**Engineer:** The target is the ribbon-helix-helix domain antitoxin component of a toxin-antitoxin system.

Target sequence: MSGSFDQNIFSPEGGYAVRIRDLSGGNGAEPVETVRGFQTLAQANAFARRYVRDSIERCRVQGMSTEEVLNAWFAFGEDAEVVSQDTQVWNSGTEIRDFAARKVEDPEERNWRVLDPRRHEDDEAEDAE

Starting minibinder: SNMTEAELEAEQKKRITMFMVVFKAVQEAGTATEEQEAELNRLYKIIKRLVKMEREAEARAAQ

Co-folded model of the target and the binder:
């Protein structure tokens, strides 16, 4: 039990993760992918939020009502779940209706790829060395 | 070569459009004919396959 008092107050071992789920149930209860390596909860939340934003837009067709977009998303879309004990975890339930009601105007709102930790960028030493 | 993510999104929307046309007709009628049921099922499978292809494309891009 040594070290138990401060062992869980920071990020989980190996960073934060986001689970991607096929909403149609095509993969049962198992996620279709787990994205790992987020350095902060905020990065994982932003990734998950943009991922779901993108999934909703992929299901949207011009002329659909909010409910039609939601139905299409539940039938064909993907959810993203942040794996964390933190109460500040973002989840789709808080925003999915707003996403369905409002078409994306700024492409960056659905650009989860720039936040994907698997696209690691190493900056070579930048200082005058 | 593999379809781009933009091409996959466009194809998904095309098939969802076709699905929603039949789905709305069934809703208005309150029932589906055998032909409508078959078409909805066919389109559902196509759309699911396109989603799976997008997953595979995303995995390759993530390398």
């Amino acid at each position: 039990m040594s070290g138990s008092f401060d062992q869980n107050i920071f990020s989980p071992e190996g960073g934060y993760a986001v689970r991607i789920r096929d909403l149609s149930g095509g993969n049962g209860a198992e996620p279709v992918e787990t994205v790992r390596g987020f350095q902060t909860l905020a990065q994982a939340n932003a990734f998950a939020r943009r991922y779901v934003r993108d999934s909703i837009e992929r299901c949207r067709v011009q002329g659909m009502s909010t409910e039609e977009v939601l139905n299409a998303w539940f039938a064909f879309g993907e959810d993203a779940e942040v794996v964390s004990q933190d109460t500040q975890v973002w989840n789709s339930g808080t925003e999915i209706r707003d996403f369905a009601a409002r078409k994306v105007e700024d492409p960056e709102e659905r650009n989860w790829r720039v936040l994907d930790p698997r696209r690691h960028e190493d900056d070579e030493a930048e200082d005058a060395e | 070569s593999n379809m781009t993510e933009a091409e996959l999104e466009a194809e998904q929307k095309k098939r969802i459009t076709m699905f929603m046309v039949v789905f709305k007709a069934v809703q208005e009628a309150g029932t589906a004919t055998e032909e409508q049921e078959a078409e909805l099922n066919r389109l559902y499978k196509i759309i699911k396959r396109l989603v799976k292809m997008e997953r595979e494309a995303e995995a390759r891009a993530a390398q």

**Analyst:** All structures and outcomes here are computed predictions, unverified by measurement.

**Engineer:** I only have budget for mutants that improve binding. Does E5L qualify?

**Analyst:** It qualifies; predicted binding rises sharply. Binder Glu5 gives up a salt bridge with target Arg113, and leucine finds no lasting partner. The benefit may be indirect: binder Lys13 gains a hydrogen bond to the target's Arg58 backbone, and binder Phe23 meets target Asn71. E5L joins the parent sequence.

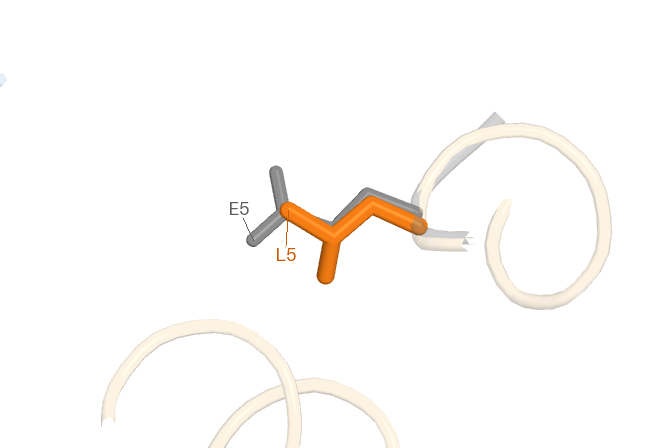
E5L, with the old binder overlaid on the new pose: old side chain gray, new orange, and target residues, blue elsewhere, too distant to draw. Each close-up shows one of several predicted models, with close polar atoms joined by dashes; the text counts only contacts that most of the models share.

**Engineer:** My colleague thinks F19I binds more poorly than the parent sequence. Is that true?

**Analyst:** Yes, predicted binding is weaker. Isoleucine still touches target Phe76, but the binder shifts, losing contacts with target Asn71 and Ser24. The aromatic ring probably seats the first helix better.

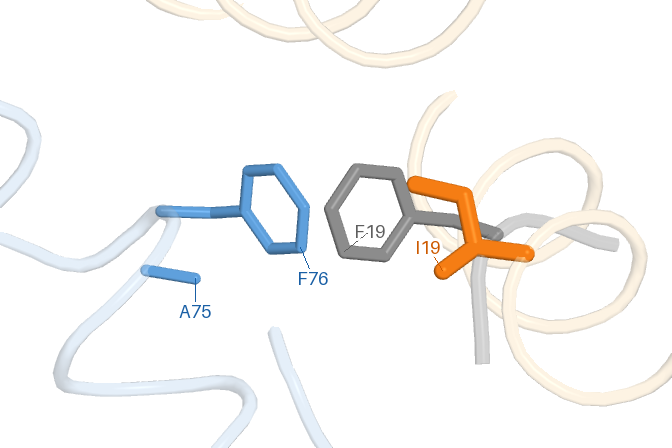
F19I beside target Ala75 and Phe76.

**Engineer:** Does K48H weaken or strengthen binding?

**Analyst:** It greatly weakens predicted binding. Lys48, on the binder's second helix, forms a salt bridge with target Asp22. Histidine hydrogen-bonds there but is mostly uncharged, suggesting that the positive charge matters.

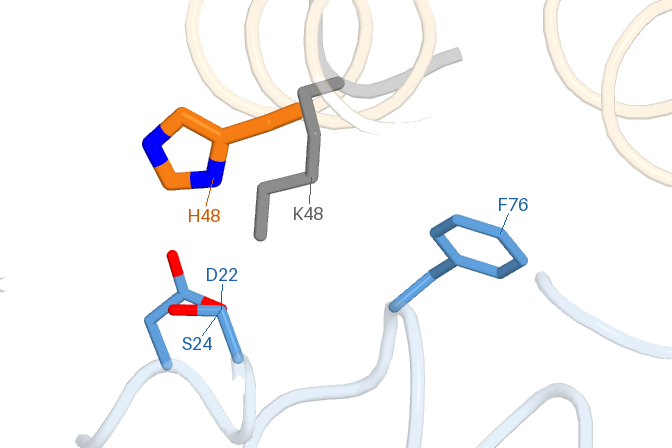
K48H beside target Asp22, Ser24 and Phe76.

**Engineer:** Tell me if combining E9Q, K13L, R55P and E58K compromises binding.

**Analyst:** Yes, severely in the prediction, which yields no reliable pose. The replaced side chains supplied hydrogen bonds to the target backbone and salt bridges with target Glu78 and Arg58. Proline may also disrupt the second helix, but no single cause is isolated.

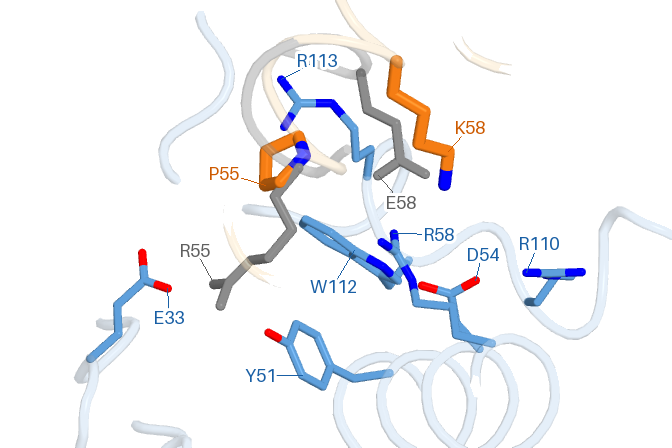
R55P and E58K overlaid on the earlier pose, near target Tyr51, Asp54 and Arg58.

**Engineer:** Does the binder bind better with I16A?

**Analyst:** No, it is predicted to bind far worse. Binder Ile16 nestles against target Cys59, Val61 and Phe76. Alanine is probably too small to fill that hydrophobic patch, and the mutant has no dependable placement.

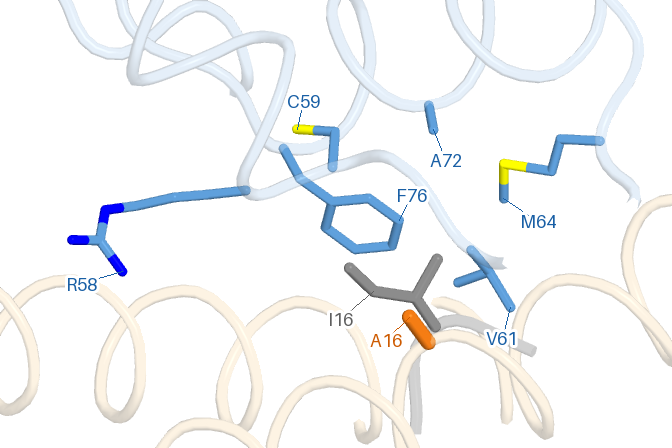
I16A among target Cys59, Val61, Met64 and Phe76.

**Engineer:** Does A29K earn a place in my budget?

**Analyst:** It doesn't; predicted binding goes down. Neither residue at this first-helix position steadily touches the target. Binder Lys13 loses its bond to target Arg58, and binder Phe23 leaves target Asn71, but nothing local explains why.

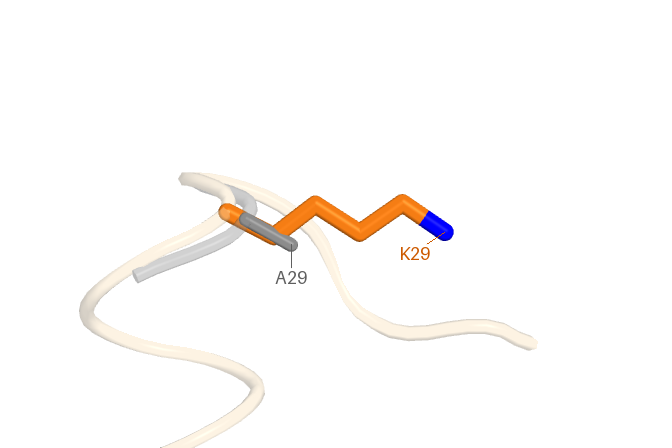
A29K, with no target residue near enough to draw.

**Engineer:** My colleague expects poorer binding from Y44K. What is your opinion?

**Analyst:** It is predicted to bind much more strongly. Binder Tyr44 lies against target Ser24 and Phe76; lysine instead rests on target Ala75, while binder Lys48 takes over the hydrogen bond to Ser24. Removing the ring may make room for that neighbour. The parent sequence now carries E5L and Y44K.

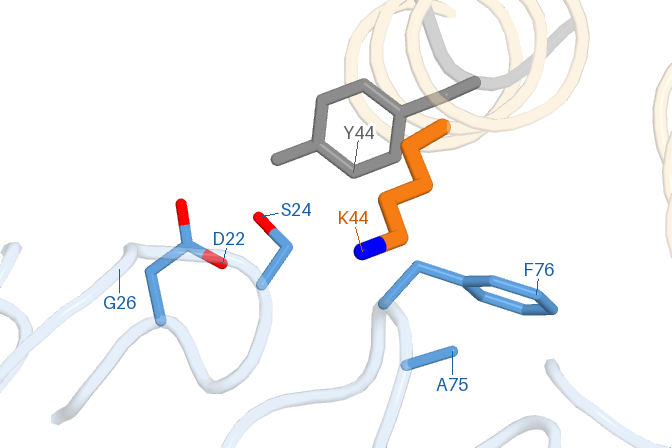
Y44K near target Ser24, Ala75 and Phe76.

**Engineer:** Does Q12F strengthen or weaken binding?

**Analyst:** It weakens modelled binding considerably. Binder Gln12 hydrogen-bonds to the target's Arg58 backbone. Phenylalanine can only lean on target Arg58 and Cys59, and may crowd binder Ile16, which loses target Val61 and Phe76.

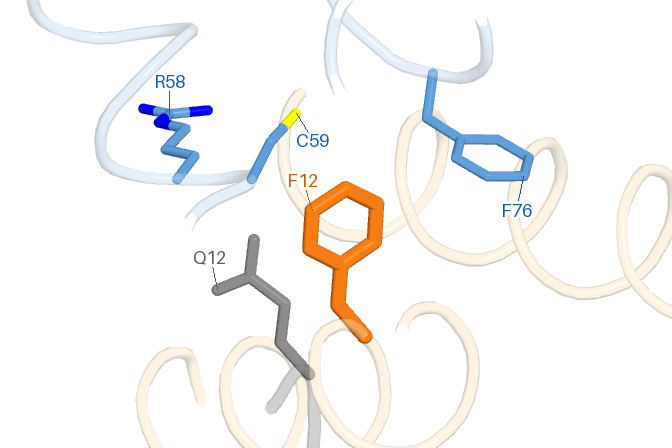
Q12F beside target Arg58, Cys59 and Phe76.

**Engineer:** Tell me if K48E, R55K, E58I and A59F together compromise binding.

**Analyst:** Yes, predicted binding falls steeply. Binder Glu48 now faces the like charge of target Asp22, and binder Ile58 cannot form salt bridges with target Arg58 and Arg113. These losses plausibly outweigh binder Phe59's new packing on target Asp116, Arg118 and Arg119. Binder Lys55 preserves that position's salt bridges.

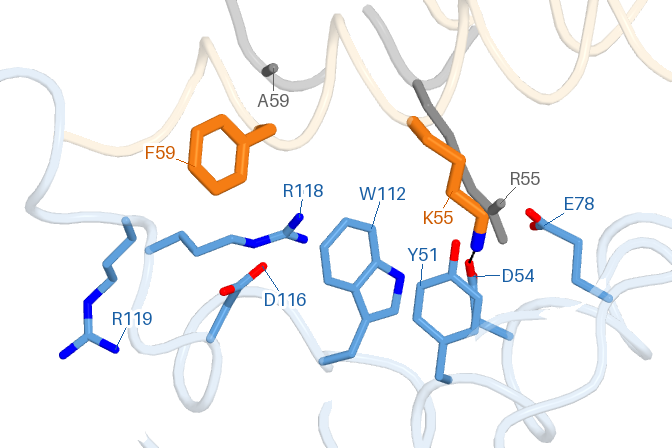
R55K and A59F near target Asp54, Glu78, Asp116 and Arg118.

**Engineer:** Is binding better with F19L, K44L, E54Y and R55E?

**Analyst:** No, it is computed to be far worse, with no trustworthy pose. The mutant removes the ring covering target Ala75 and Phe76, the favorable binder Lys44, and charge partners for target Asp54, Arg58 and Glu78. Their separate effects are unresolved.

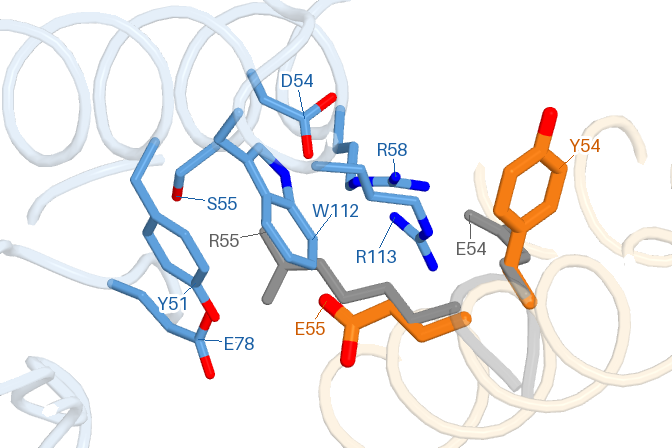
R55E and E54Y overlaid on the earlier pose, near target Asp54, Arg58 and Glu78.

**Engineer:** Does V51D qualify as an improvement worth paying for?

**Analyst:** It doesn't; predicted binding is flat. Binder Val51 only grazes target Arg58. Aspartate forms a salt bridge with it but sits near target Glu78, so attraction and repulsion may cancel. Valine stays.

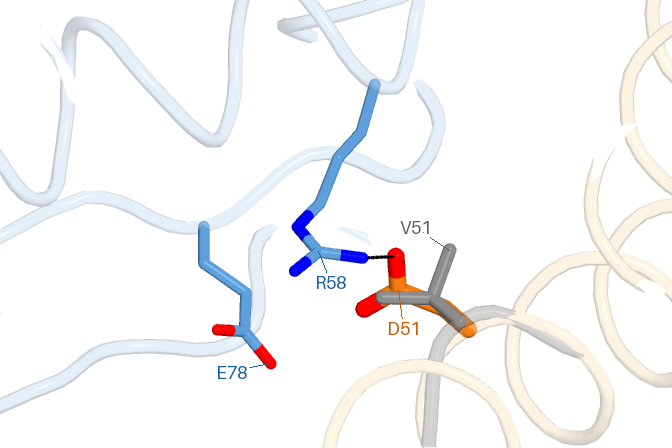
V51D beside target Arg58 and Glu78.

**Engineer:** Is my colleague right that the N41A, R49A, V51I and R55F mutant binds more poorly?

**Analyst:** No, expected binding is comparable. Binder positions 41 and 49 have no stable contacts either way. Binder Ile51 and Phe55 both press against target Arg58, perhaps offsetting the lost salt bridges to target Asp54 and Glu78. The parent sequence stands.

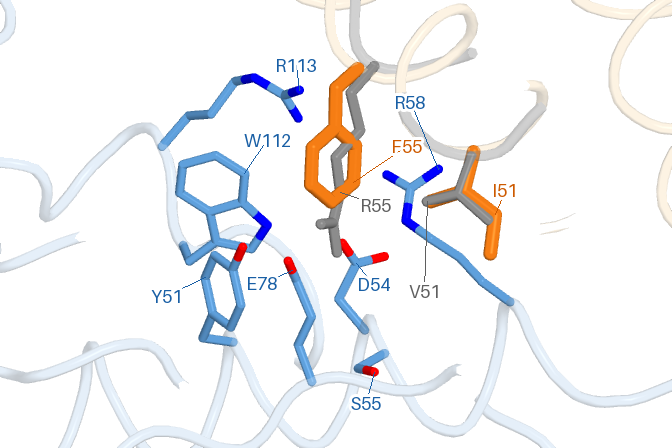
R55F and V51I near target Asp54, Arg58 and Glu78.

**Engineer:** Do K13L, I16D, M20H and A59Y together weaken or strengthen binding?

**Analyst:** They weaken predicted binding drastically, leaving the pose uncertain. Binder Ile16 and Met20 normally cover a largely hydrophobic surface including target Val61 and Met64. Burying aspartate there is probably costly, though the other substitutions may contribute.

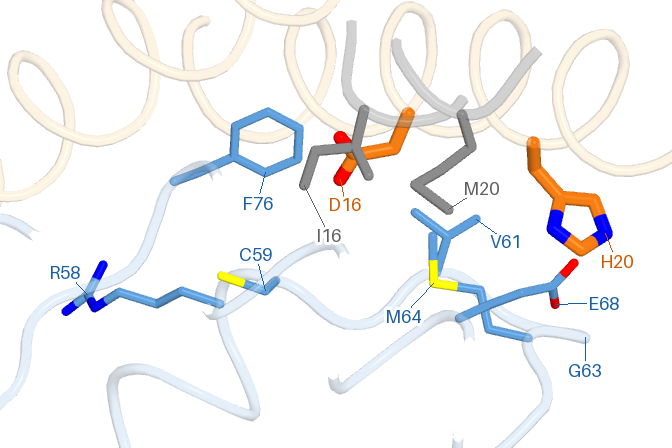
I16D and M20H near target Val61, Met64, Glu68 and Phe76.

**Engineer:** Tell me if binding suffers with I16E, F23R, E54D and E58Q.

**Analyst:** Yes, it is predicted to suffer badly, and no clear pose emerges. An acid again replaces binder Ile16, a likely liability. The ring touching target Asn71 also goes, as does a charge pairing with target Arg58 and Arg113.

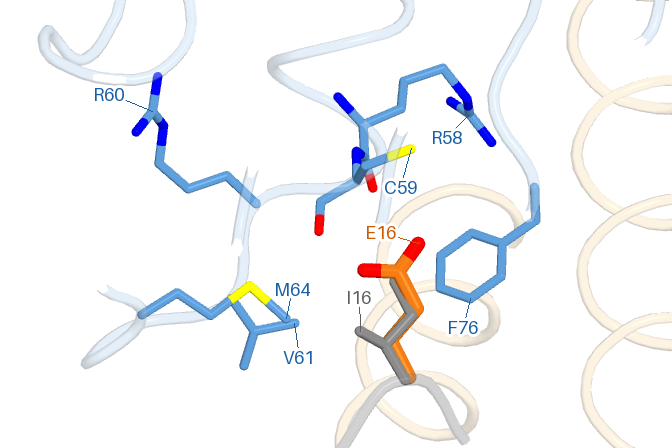
I16E among target Cys59, Val61, Met64 and Phe76.

**Engineer:** Does the binder do better with I16V, K44L, I47Y and R55N?

**Analyst:** No, modelled binding is much worse. The shorter binder Val16 misses target Met64, binder Leu44 leaves target Ala75, and binder Asn55 makes no salt bridges. A new hydrogen bond from binder Tyr47 to the target's Arg58 backbone apparently cannot compensate.

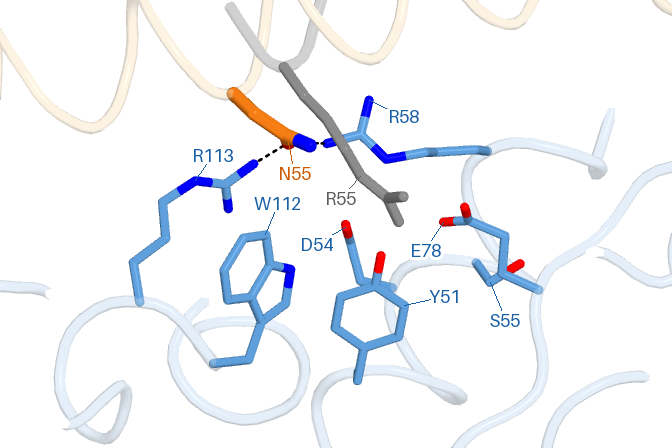
R55N near target Asp54, Arg58, Glu78 and Arg113.

**Engineer:** Would K13M, I16Y, F23Q and E58W together merit my budget?

**Analyst:** They wouldn't; predicted binding drops sharply. The pose moves, binder Tyr16 lacks isoleucine's contacts with target Val61 and Met64, and binder Gln23 lets go of target Asn71. Tyrosine may be too bulky, and binder Trp58's packing around target Trp112 does not rescue the combination.

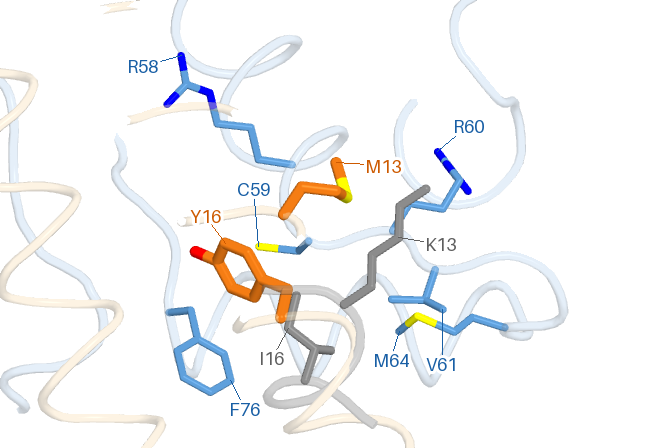
I16Y and K13M near target Arg58, Cys59, Val61 and Phe76.

**Engineer:** My colleague suspects that combining K24T, I47V, E58K and A59S lowers binding. Do you agree?

**Analyst:** Yes, the predicted loss is large. Binder Thr24 drops the salt bridge to target Glu68, while binder Val47 still reaches target Phe76. Binder Lys58 pairs with target Asp54 but approaches the positive target Arg58. The binder shifts, possibly because of these charge changes.

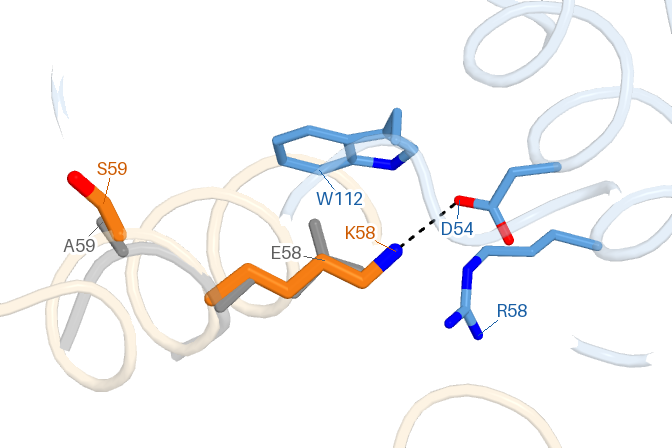
E58K and A59S near target Asp54, Arg58 and Trp112, with the old binder overlaid on the new pose.

**Engineer:** Does R55E alone weaken or strengthen binding?

**Analyst:** Neither; predicted binding is steady, so arginine stays. Salt bridges with target Asp54 and Glu78 become like-charge encounters, while the backbone hydrogen bond to target Arg113 survives. Those bridges seem dispensable, so the earlier mutant containing R55E probably owes its decline to the accompanying substitutions.

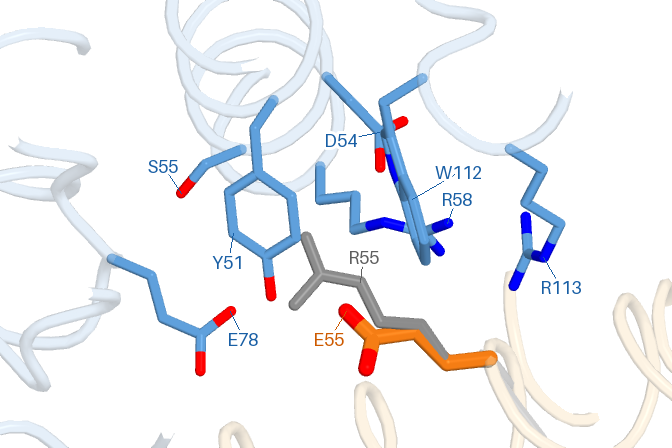
R55E near target Asp54, Glu78 and Arg113.

**Engineer:** Tell me if Q12R, R15H, K48R and R55L compromise binding.

**Analyst:** They don't; together they strengthen predicted binding. Binder Arg48 bridges both target Asp22 and Glu78 and hydrogen-bonds to the target's Phe76 backbone. Binder Arg12 keeps the bond to the target's Arg58 backbone and, like binder Leu55, rests against that residue, although binder Glu54 loses its salt bridge there. Binder position 15 remains without a steady partner. No substitution can be credited alone, and all four are kept.

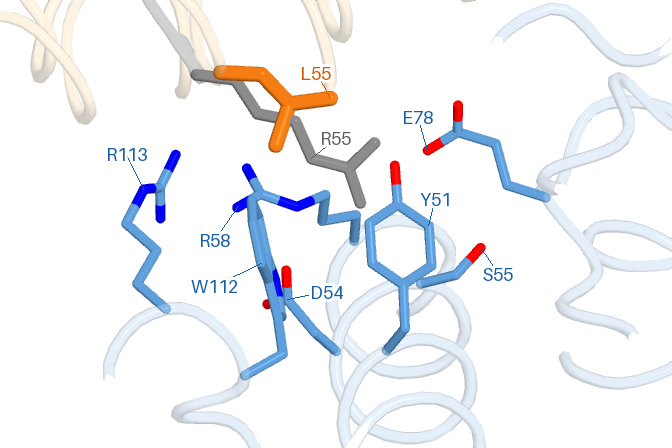
R55L near target Asp54, Arg58, Glu78 and Arg113.

**Engineer:** Which design is best overall?

**Analyst:** The one carrying E5L, Q12R, R15H, Y44K, K48R and R55L. It has a confidently modelled interface and is predicted to bind far better than the start.

Final sequence: SNMTLAELEAERKKHITMFMVVFKAVQEAGTATEEQEAELNRLKKIIRRLVKMELEAEARAAQ

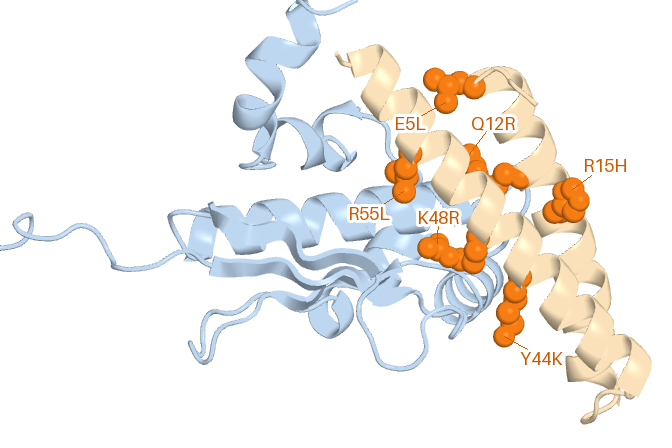
The final complex, target pale blue and binder pale orange, with side chains that differ from the start as orange spheres.

**Engineer:** What does this target want from a binder?

**Analyst:** The predictions favor a closely fitted hydrophobic centre: binder Ile16 on target Cys59, Val61 and Phe76, with an aromatic binder Phe19 alongside, supported by binder Met20, Phe23 and Ile47. Around it, they favor lysine or arginine at binder position 48 facing target Asp22, lysine over tyrosine at 44, leucine over glutamate at 5, and a hydrogen-bond donor at 12 for the target's Arg58 backbone.

Binder Lys24 pairs with target Glu68, and binder Glu58 with target Arg58 and Arg113, though neither is varied alone. Binder positions 51 and 55 tolerate quite different side chains. The predictions argue against shrinking binder Ile16, and probably against charging or enlarging it. They also disfavor phenylalanine at binder position 12, isoleucine at 19, lysine at 29 and losing the positive charge at 48.